The starting design is a nanobody that sits with all three CDR loops against a patch of loops and strands on its target, a bacterial mannose-6-phosphate isomerase type II C-terminal domain-containing protein.

Target sequence: MMQTTLRTETIERTQRPWGWYETISEVPGNKIKRIGVFPGQQLSLQKHHQRAEHWVVTEGIARVTLDDRQFDLKPGEYCDIAIGQVHRLANLTDGPVEIVEVQFGSYLGEDDIVRLQDDYGRN

Starting design: DVQLVESGGGLVQPGGSLRLSCAASGRTISTLSMGWFRQAPGKEREFIGAIIHGTGTVNYALSEYGRFTISRDNSKNTLYLQMNSLRPEDTAVYYCAARRGGLLDEPESYDYWGQGTLVTVSS

Backbone model:
């Protein structure tokens, strides 16, 4: 017996110490996430072996590290992150920062991450 | 409007410690994001760290942390900077500042500034 249930899909928000993320869509070859960063927090400096990423800022001012560069993105601005490129998303404001992240690659598992432990905080 | 008065600066030997105070009046400091900056002669004002209103989350400059700690005492309406293991290159005028928006590490994002307190680390 099939029950037709009207599903109100609630996108589950995964909490992290620095903020949260939501997986909006995942199909073979790409994944779309929303990422929020709490005031004054940042993600790990990281890289991925099997995926590239495109970030669009949707709220706040995002501080982006990309290899040896650092720059700020406002709402509507974007950057591309190549496979193997070192990157970090940071919120150096006292308000929210949010991005939409589109991932492209042959493998999009959460375990494709290298978190660097250098104290790369010199600016 | 907010008034900020720094104190606690002085002469200290390398390896020593100092605690700077920033007494605030006009507003309750828990409602303000506040930062510490320093300026050595001939150099631009350098961000040390900021404390976020409400939560009290502290964001430190991406340089080495370990040595400096920011805290606040809401009952005394006072912000603190604890500096340990001081080095001659820490010699500077130290400023506290308060803000309501923008990037935490940009002096332009701060509306209110103290007069500064001189810290001299003598070799």
């Amino acid at each position: 017996m099939m029950q037709t249930t009207l599903r109100t899909e609630t996108i589950e928000r995964t909490q992290r110490p620095w903020g949260w993320y939501e997986t909006i869509s995942e199909v073979p070859g790409n994944k779309i996430k929303r990422i929020g960063v709490f005031p004054g927090q940042q993600l790990s400096l990281q890289k991925h072996h099997q995926r590239a990423e495109h970030w669009v800022v949707t709220e706040g001012i995002a501080r982006v590290t990309l290899d040896d560069r650092q720059f700020d993105l406002k709402p509507g601005e974007y950057c591309d992150i190549a496979i193997g490129q070192v990157h970090r998303l940071a919120n150096l404001t006292d308000g929210p920062v949010e991005i939409v992240e589109v991932q492209f690659g042959s493998y999009l598992g959460e375990d494709d991450i290298v978190r660097l432990q250098d104290d790369y905080g010199r600016n | 409007d907010v008034q900020l008065v720094e104190s606690g600066g002085g002469l200290v030997q390398p390896g020593g410690s100092l605690r700077l105070s920033c007494a605030a009046s006009g507003r309750t400091i828990s409602t303000l994001s506040m930062g510490w900056f320093r300026q050595a002669p001939g150099k631009e004002r350098e961000f040390i760290g900021a404390i976020i209103h409400g939560t009290g989350t502290v964001n430190y400059a991406l340089s080495e942390y370990g040595r400096f700690t920011i805290s606040r005492d809401n009952s005394k309406n006072t912000l603190y900077l604890q500096m340990n293991s001081l080095r001659p290159e820490d010699t500077a005028v130290y400023y506290c500042a308060a803000r309501r928006g923008g990037l935490l590490d940009e002096p332009e994002s701060y509306d209110y500034w103290g007069q500064g307190t001189l810290v001299t680390v003598s070799s």

Numbering runs sequentially along each chain. Binder Ser33, Ile52, His53 and Arg99 surround target Asp94, while binder Asn59 hydrogen-bonds to the backbone of target Gly40. In CDR3, Leu103, Leu104 and Asp105 rest against target Leu92, and Asp105 forms a salt bridge with target Arg63. All structures and binding outcomes here are computational estimates, not measurements.

Each candidate makes substitutions in the reference, the best binder so far, initially the starting design.

## Candidate 1

What follows from changing glycine 101 to alanine?

Prediction: The candidate comes out behind. Gly101 in CDR3 only grazes target Asp94, and with alanine the binder cannot be placed confidently. The loop may need glycine's small size or backbone freedom.

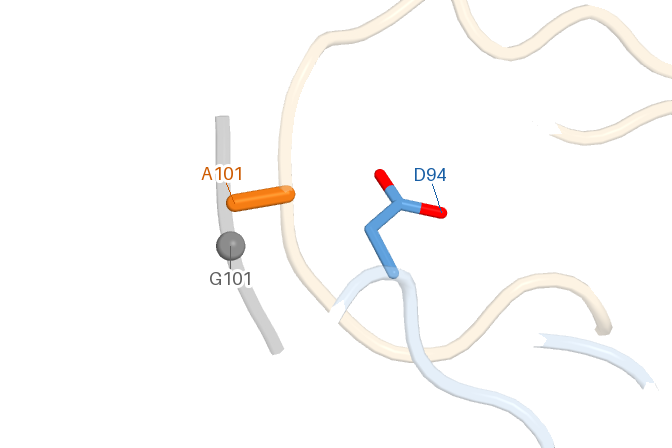
Glycine 101 to alanine near target Asp94, with the old side chain gray, the new one orange and target residues blue. The close-ups each come from a single predicted structure, whose polar contacts are dashed; some don't hold up in repeat predictions, and the text doesn't count them.

## Candidate 2

How does glutamate 106 to arginine fare?

Prediction: Modelled binding improves, making this the reference. Glu106 in CDR3 has no stable partner, whereas arginine forms a salt bridge with target Asp72, which binder Leu103 now also touches. Replacing a negative charge near Asp72 apparently outweighs sitting close to the positive target Arg63.

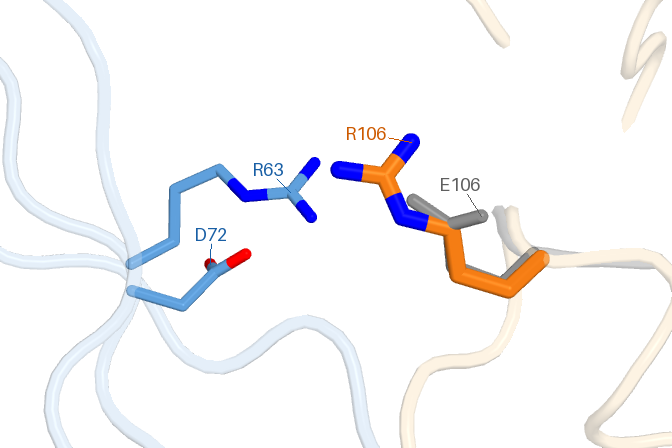
Glutamate 106 to arginine, with target Arg63 and Asp72.

## Candidate 3

What happens with threonine 57 to alanine plus glycine 102 to serine?

Prediction: Expected binding drops sharply. Thr57 in CDR2 brushes target Pro39 and Gln41, and Gly102 in CDR3 brushes target Ile61, Leu92 and Thr93. The candidate has no reliable placement, which such light contacts do not explain.

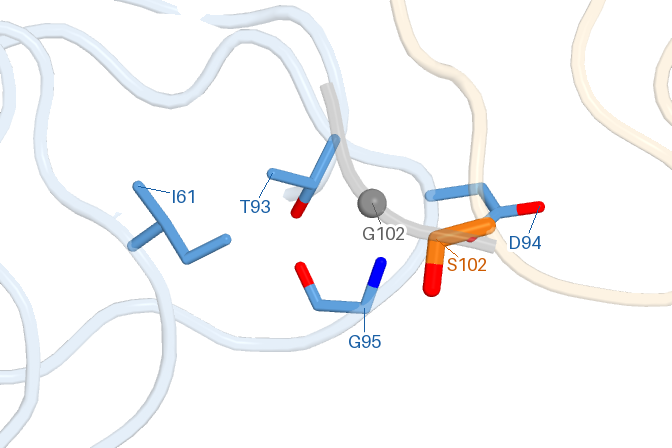
Glycine 102 to serine, laid onto the reference pose near target Ile61, Thr93 and Asp94.

## Candidate 4

What about threonine 31 to serine, asparagine 59 to tyrosine and arginine 99 to leucine?

Prediction: The trio comes out ahead and is carried forward. Position 31 in CDR1 makes no lasting contact either way. Position 59 in CDR2 loses its hydrogen bond to target Gly40 but still touches target Leu92, and position 99 in CDR3 trades a salt bridge with target Asp94 for packing. These contacts leave the source of the gain unclear.

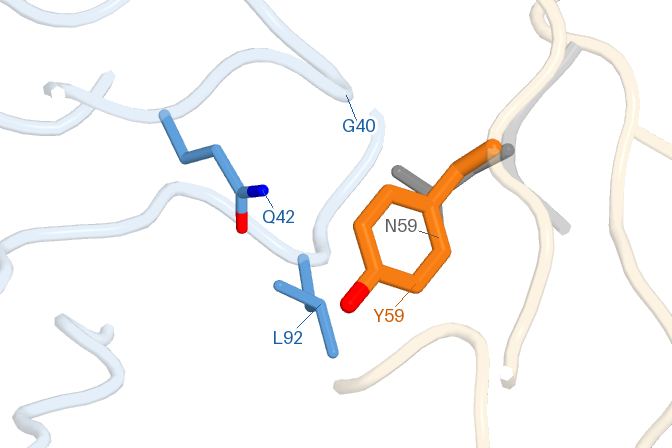
Asparagine 59 to tyrosine, with target Gly40, Gln42 and Leu92.

## Candidate 5

How do leucine 103 to arginine, leucine 104 to serine and aspartate 105 to glycine perform?

Prediction: They fall far behind. In the reference, Leu103 lies against target Ile61, Asp72 and Leu92, Leu104 pairs backbones with target Leu92, and Asp105 bridges to target Arg63. No convincing complex remains, plausibly because nonpolar packing and a charge pair disappear together.

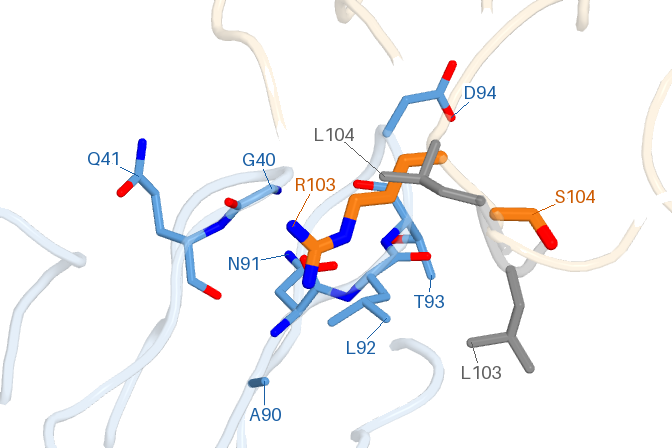
Leucine 103 to arginine and leucine 104 to serine, overlaid on the reference pose near target Leu92, Thr93 and Asp94.

## Candidate 6

What does leucine 103 to tyrosine do?

Prediction: Computed binding is greatly reduced. Tyrosine keeps contact with target Ile61 and Asp72 and hydrogen-bonds to the latter, but leaves target Leu92. Binder Gly102 also gains hydrogen bonds to target Asp94. The added polar contacts seem a poor exchange for leucine's nonpolar fit.

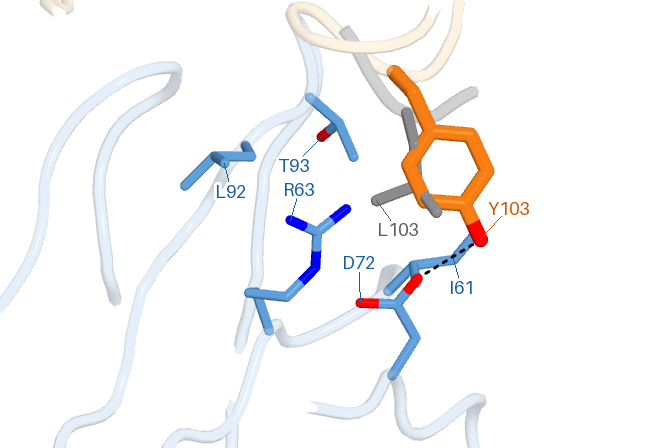
Leucine 103 to tyrosine among target Ile61, Asp72 and Leu92.

## Candidate 7

Where does tyrosine 59 to histidine land?

Prediction: It comes out about level, so the reference stays. Both rings lean on target Leu92, suggesting that either can supply this contact.

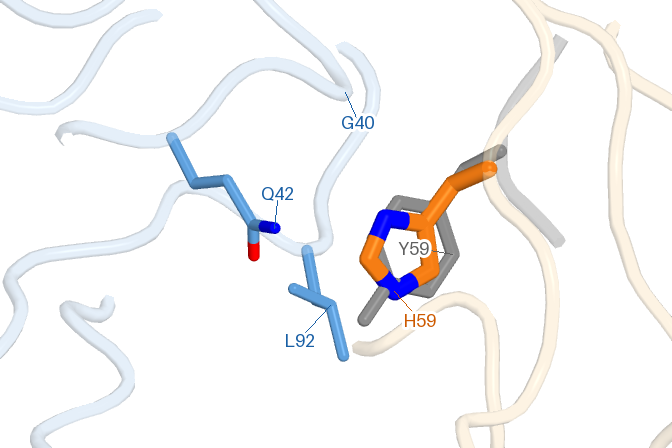
Tyrosine 59 to histidine beside target Gly40, Gln42 and Leu92.

## Candidate 8

What is the effect of leucine 104 to tyrosine?

Prediction: Modelled binding falls steeply. Leu104 nestles against target Leu92 and Thr93 and shares a backbone hydrogen bond with Leu92. With tyrosine, no dependable pose emerges, perhaps because the ring cannot fit where leucine does.

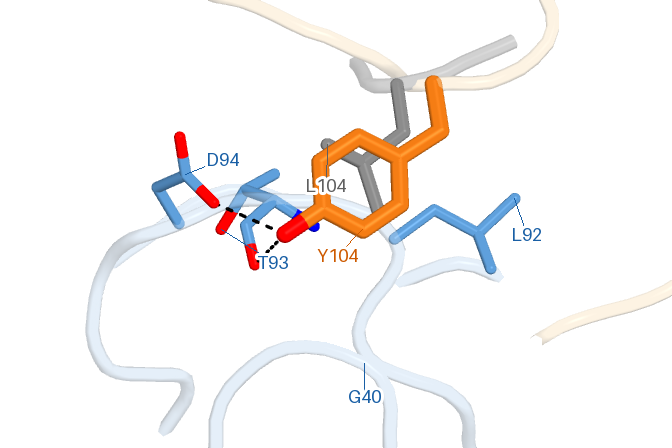
Leucine 104 to tyrosine, with target Leu92 and Thr93.

## Candidate 9

What comes of isoleucine 52 to threonine, leucine 103 to glycine and leucine 104 to isoleucine?

Prediction: The candidate trails by a wide margin. Ile52 in CDR2 ordinarily touches target Pro39 and Asp94, while both leucines cover target Leu92. Shrinking or reshaping these side chains may undo that packing, and the binder's position becomes uncertain.

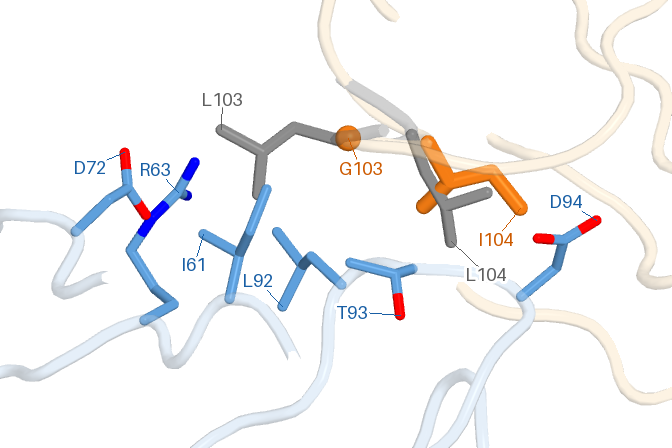
Leucine 103 to glycine and leucine 104 to isoleucine, laid onto the reference pose near target Ile61, Leu92 and Thr93.

## Candidate 10

How does returning tyrosine 59 to asparagine compare?

Prediction: Expected binding is essentially unchanged, and the reference keeps tyrosine. Asparagine gives up contact with target Leu92 but hydrogen-bonds to the backbone of target Gly40, apparently an even trade.

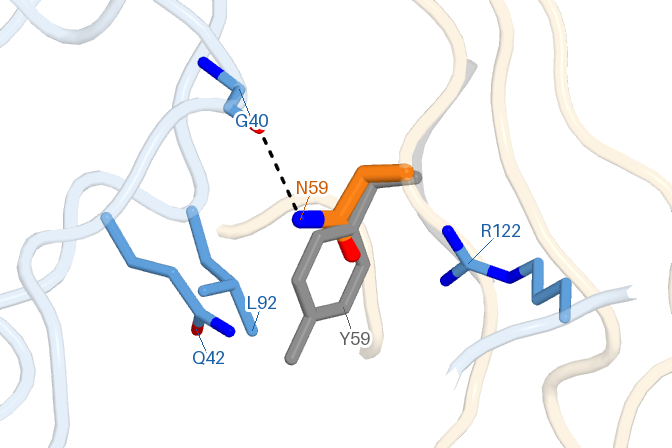
Tyrosine 59 to asparagine, with target Gly40, Gln42, Leu92 and Arg122.

## Candidate 11

What results from serine 33 to glutamate, threonine 57 to isoleucine and leucine 104 to phenylalanine?

Prediction: Computed binding is much reduced. In the reference, Ser33 in CDR1 hydrogen-bonds to target Asp94, Thr57 skims the loop around target Gly40, and Leu104 meets target Leu92. The candidate finds no trustworthy pose. An acid beside Asp94 or a ring at 104 could be responsible.

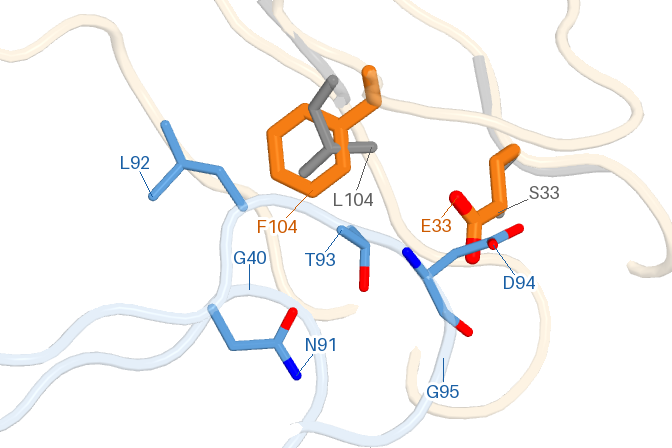
Leucine 104 to phenylalanine and serine 33 to glutamate, overlaid on the reference pose near target Leu92, Thr93 and Asp94.

## Candidate 12

How do tyrosine 59 to glycine, glycine 102 to serine and aspartate 105 to glutamine fare?

Prediction: They come out far behind. Beforehand, Tyr59 touches target Leu92, Gly102 grazes target Leu92 and Thr93, and Asp105 pairs with target Arg63. Afterwards, the binder has no clear placement. Neutral glutamine cannot keep the salt bridge, though any of the three substitutions may contribute.

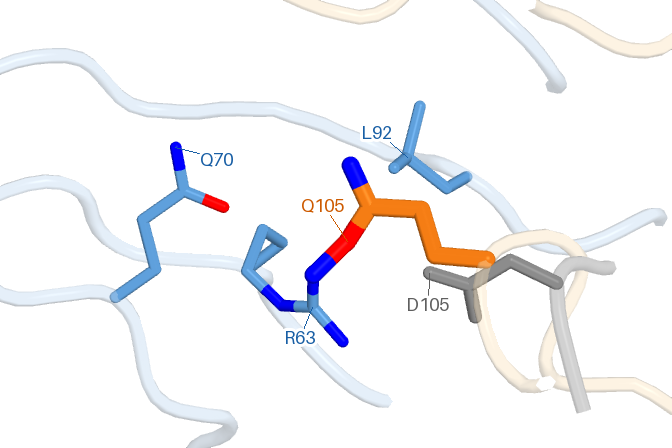
Aspartate 105 to glutamine near target Arg63, Gln70 and Leu92.

## Candidate 13

What happens with histidine 53 to arginine plus tyrosine 59 to asparagine?

Prediction: The pair comes out ahead and becomes the reference. Where His53 in CDR2 simply touches target Asp94, arginine forms a salt bridge. Asn59 hydrogen-bonds to target Gly40 while retaining contact with target Leu92, and binder Ile52 now reaches Gly40 too. Since asparagine alone makes little difference in candidate 10, arginine probably supplies the gain.

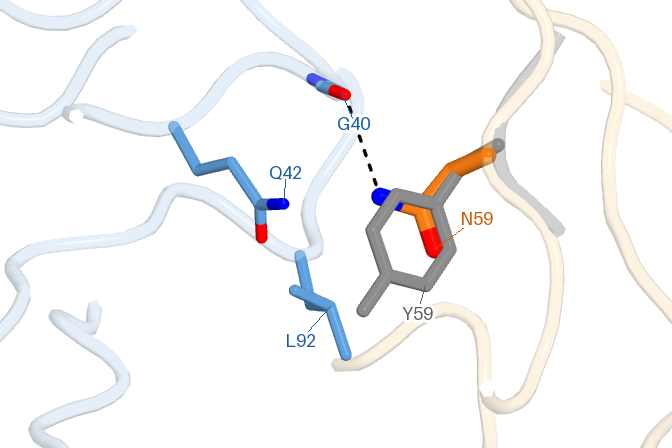
Tyrosine 59 to asparagine beside target Gly40, Gln42 and Leu92.

## Candidate 14

What does leucine 99 to aspartate do?

Prediction: Modelled binding weakens greatly. Leucine rests against target Asp94, whereas aspartate brings a second negative charge close to it. Repulsion is the likely cause, and a new contact between binder Asn59 and target Gly40 does not compensate.

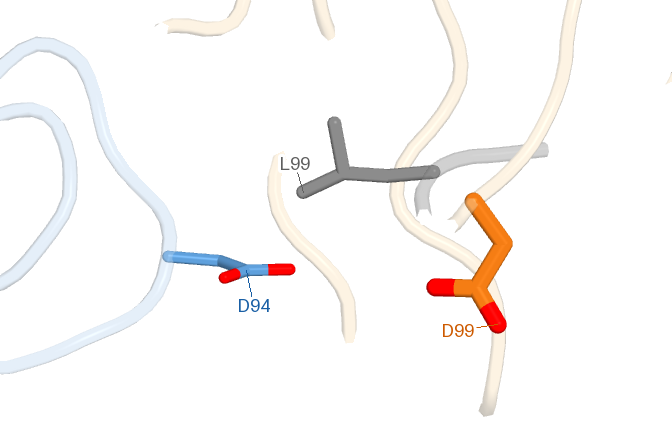
Leucine 99 to aspartate beside target Asp94.

## Candidate 15

What about aspartate 105 to glycine with arginine 106 to leucine?

Prediction: This candidate lands far behind. The respective salt bridges to target Arg63 and Asp72 vanish, and neither replacement finds a steady partner. Binder Ile52 and Thr57 also lose contacts around target Gly40, suggesting that the disturbance spreads to CDR2.

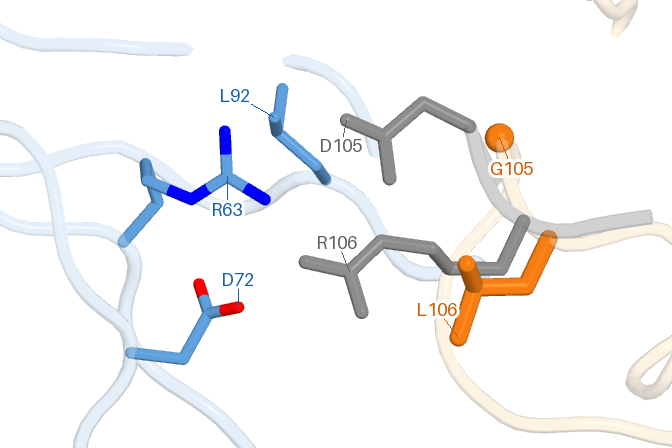
Arginine 106 to leucine and aspartate 105 to glycine, with target Arg63, Asp72 and Leu92.

## Candidate 16

Where do arginine 53 to lysine, asparagine 59 to lysine and arginine 106 to glutamine lead?

Prediction: Expected binding is about the same, and the reference stands. Positions 53 and 106 lose their salt bridges to target Asp94 and Asp72, and binder Ile52 and Thr57 stop packing against target Gly40. Lys59 keeps asparagine's contacts and adds packing against Gly40. That addition, with less repulsion between position 106 and target Arg63, may offset the losses.

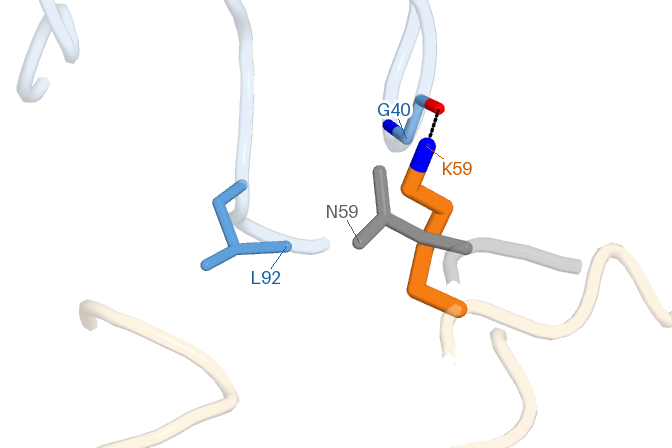
Asparagine 59 to lysine, with target Gly40 and Leu92.

## Candidate 17

How does leucine 104 to threonine perform?

Prediction: Computed binding is sharply reduced. Leucine's packing against target Leu92 and Thr93 gives way to an uncertain pose. Threonine could in principle make the same backbone hydrogen bond, so its shorter, more polar side chain is the likely problem.

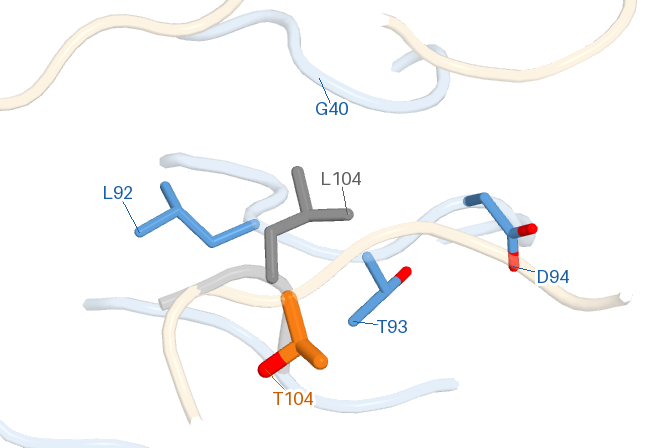
Leucine 104 to threonine, laid onto the reference pose near target Leu92 and Thr93.

## Candidate 18

What follows from leucine 103 to glutamine, leucine 104 to asparagine and aspartate 105 to lysine?

Prediction: The combination falls far behind, with no confidently modelled complex. Polar amides replace the leucines covering target Leu92, and a positive charge replaces the partner of target Arg63. Lost packing and repulsion may both contribute.

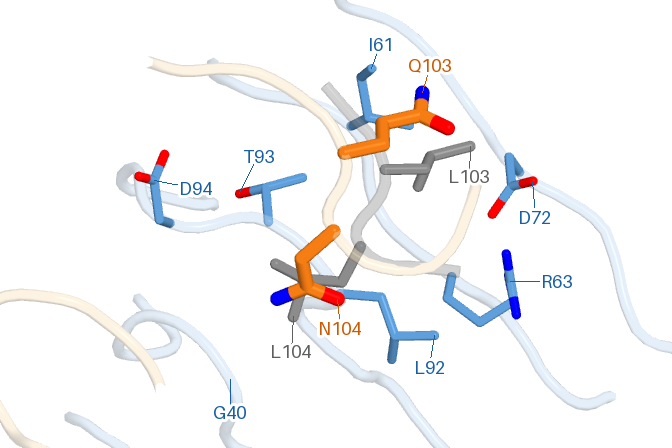
Leucine 103 to glutamine and leucine 104 to asparagine, overlaid on the reference pose near target Ile61, Leu92 and Thr93.

## What the target asks of a binder

Candidate 13 is the best overall, far ahead of the start in the prediction, with a moderately confident interface. It differs from the start by Ser31, Arg53, Leu99 and Arg106.

Final design: DVQLVESGGGLVQPGGSLRLSCAASGRTISSLSMGWFRQAPGKEREFIGAIIRGTGTVNYALSEYGRFTISRDNSKNTLYLQMNSLRPEDTAVYYCAALRGGLLDRPESYDYWGQGTLVTVSS

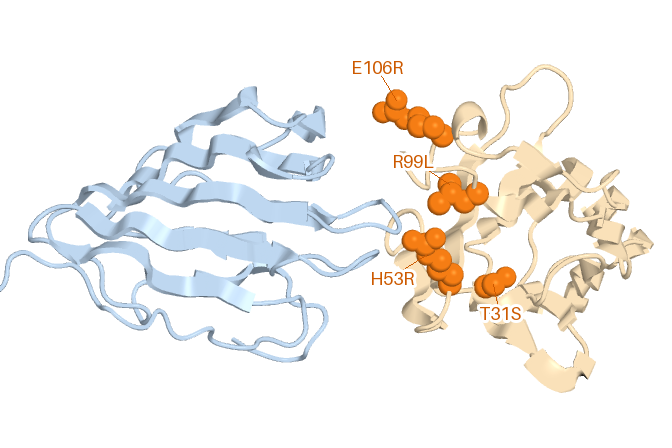
The whole final complex, with the target pale blue, the binder pale orange and side chains that differ from the start as orange spheres.

The predictions favor leucines at binder positions 103 and 104, covering target Leu92 and its neighbors, followed by Asp105 and Arg106 to complement target Arg63 and Asp72. Around target Asp94, they favor a binder offering a hydrogen bond from Ser33, packing from Ile52 and Leu99, and a positive charge from Arg53, although not all these contributions are isolated. Binder position 59 accepts several side chains, and the two arginines prove replaceable in one combination that includes Lys59.

The predictions argue against an acid at binder position 99, tyrosine at 103, and aromatic or small polar residues at 104. Every candidate that replaces Gly101, Gly102 or Asp105 also falls behind, the latter two only alongside other substitutions, so these are best kept.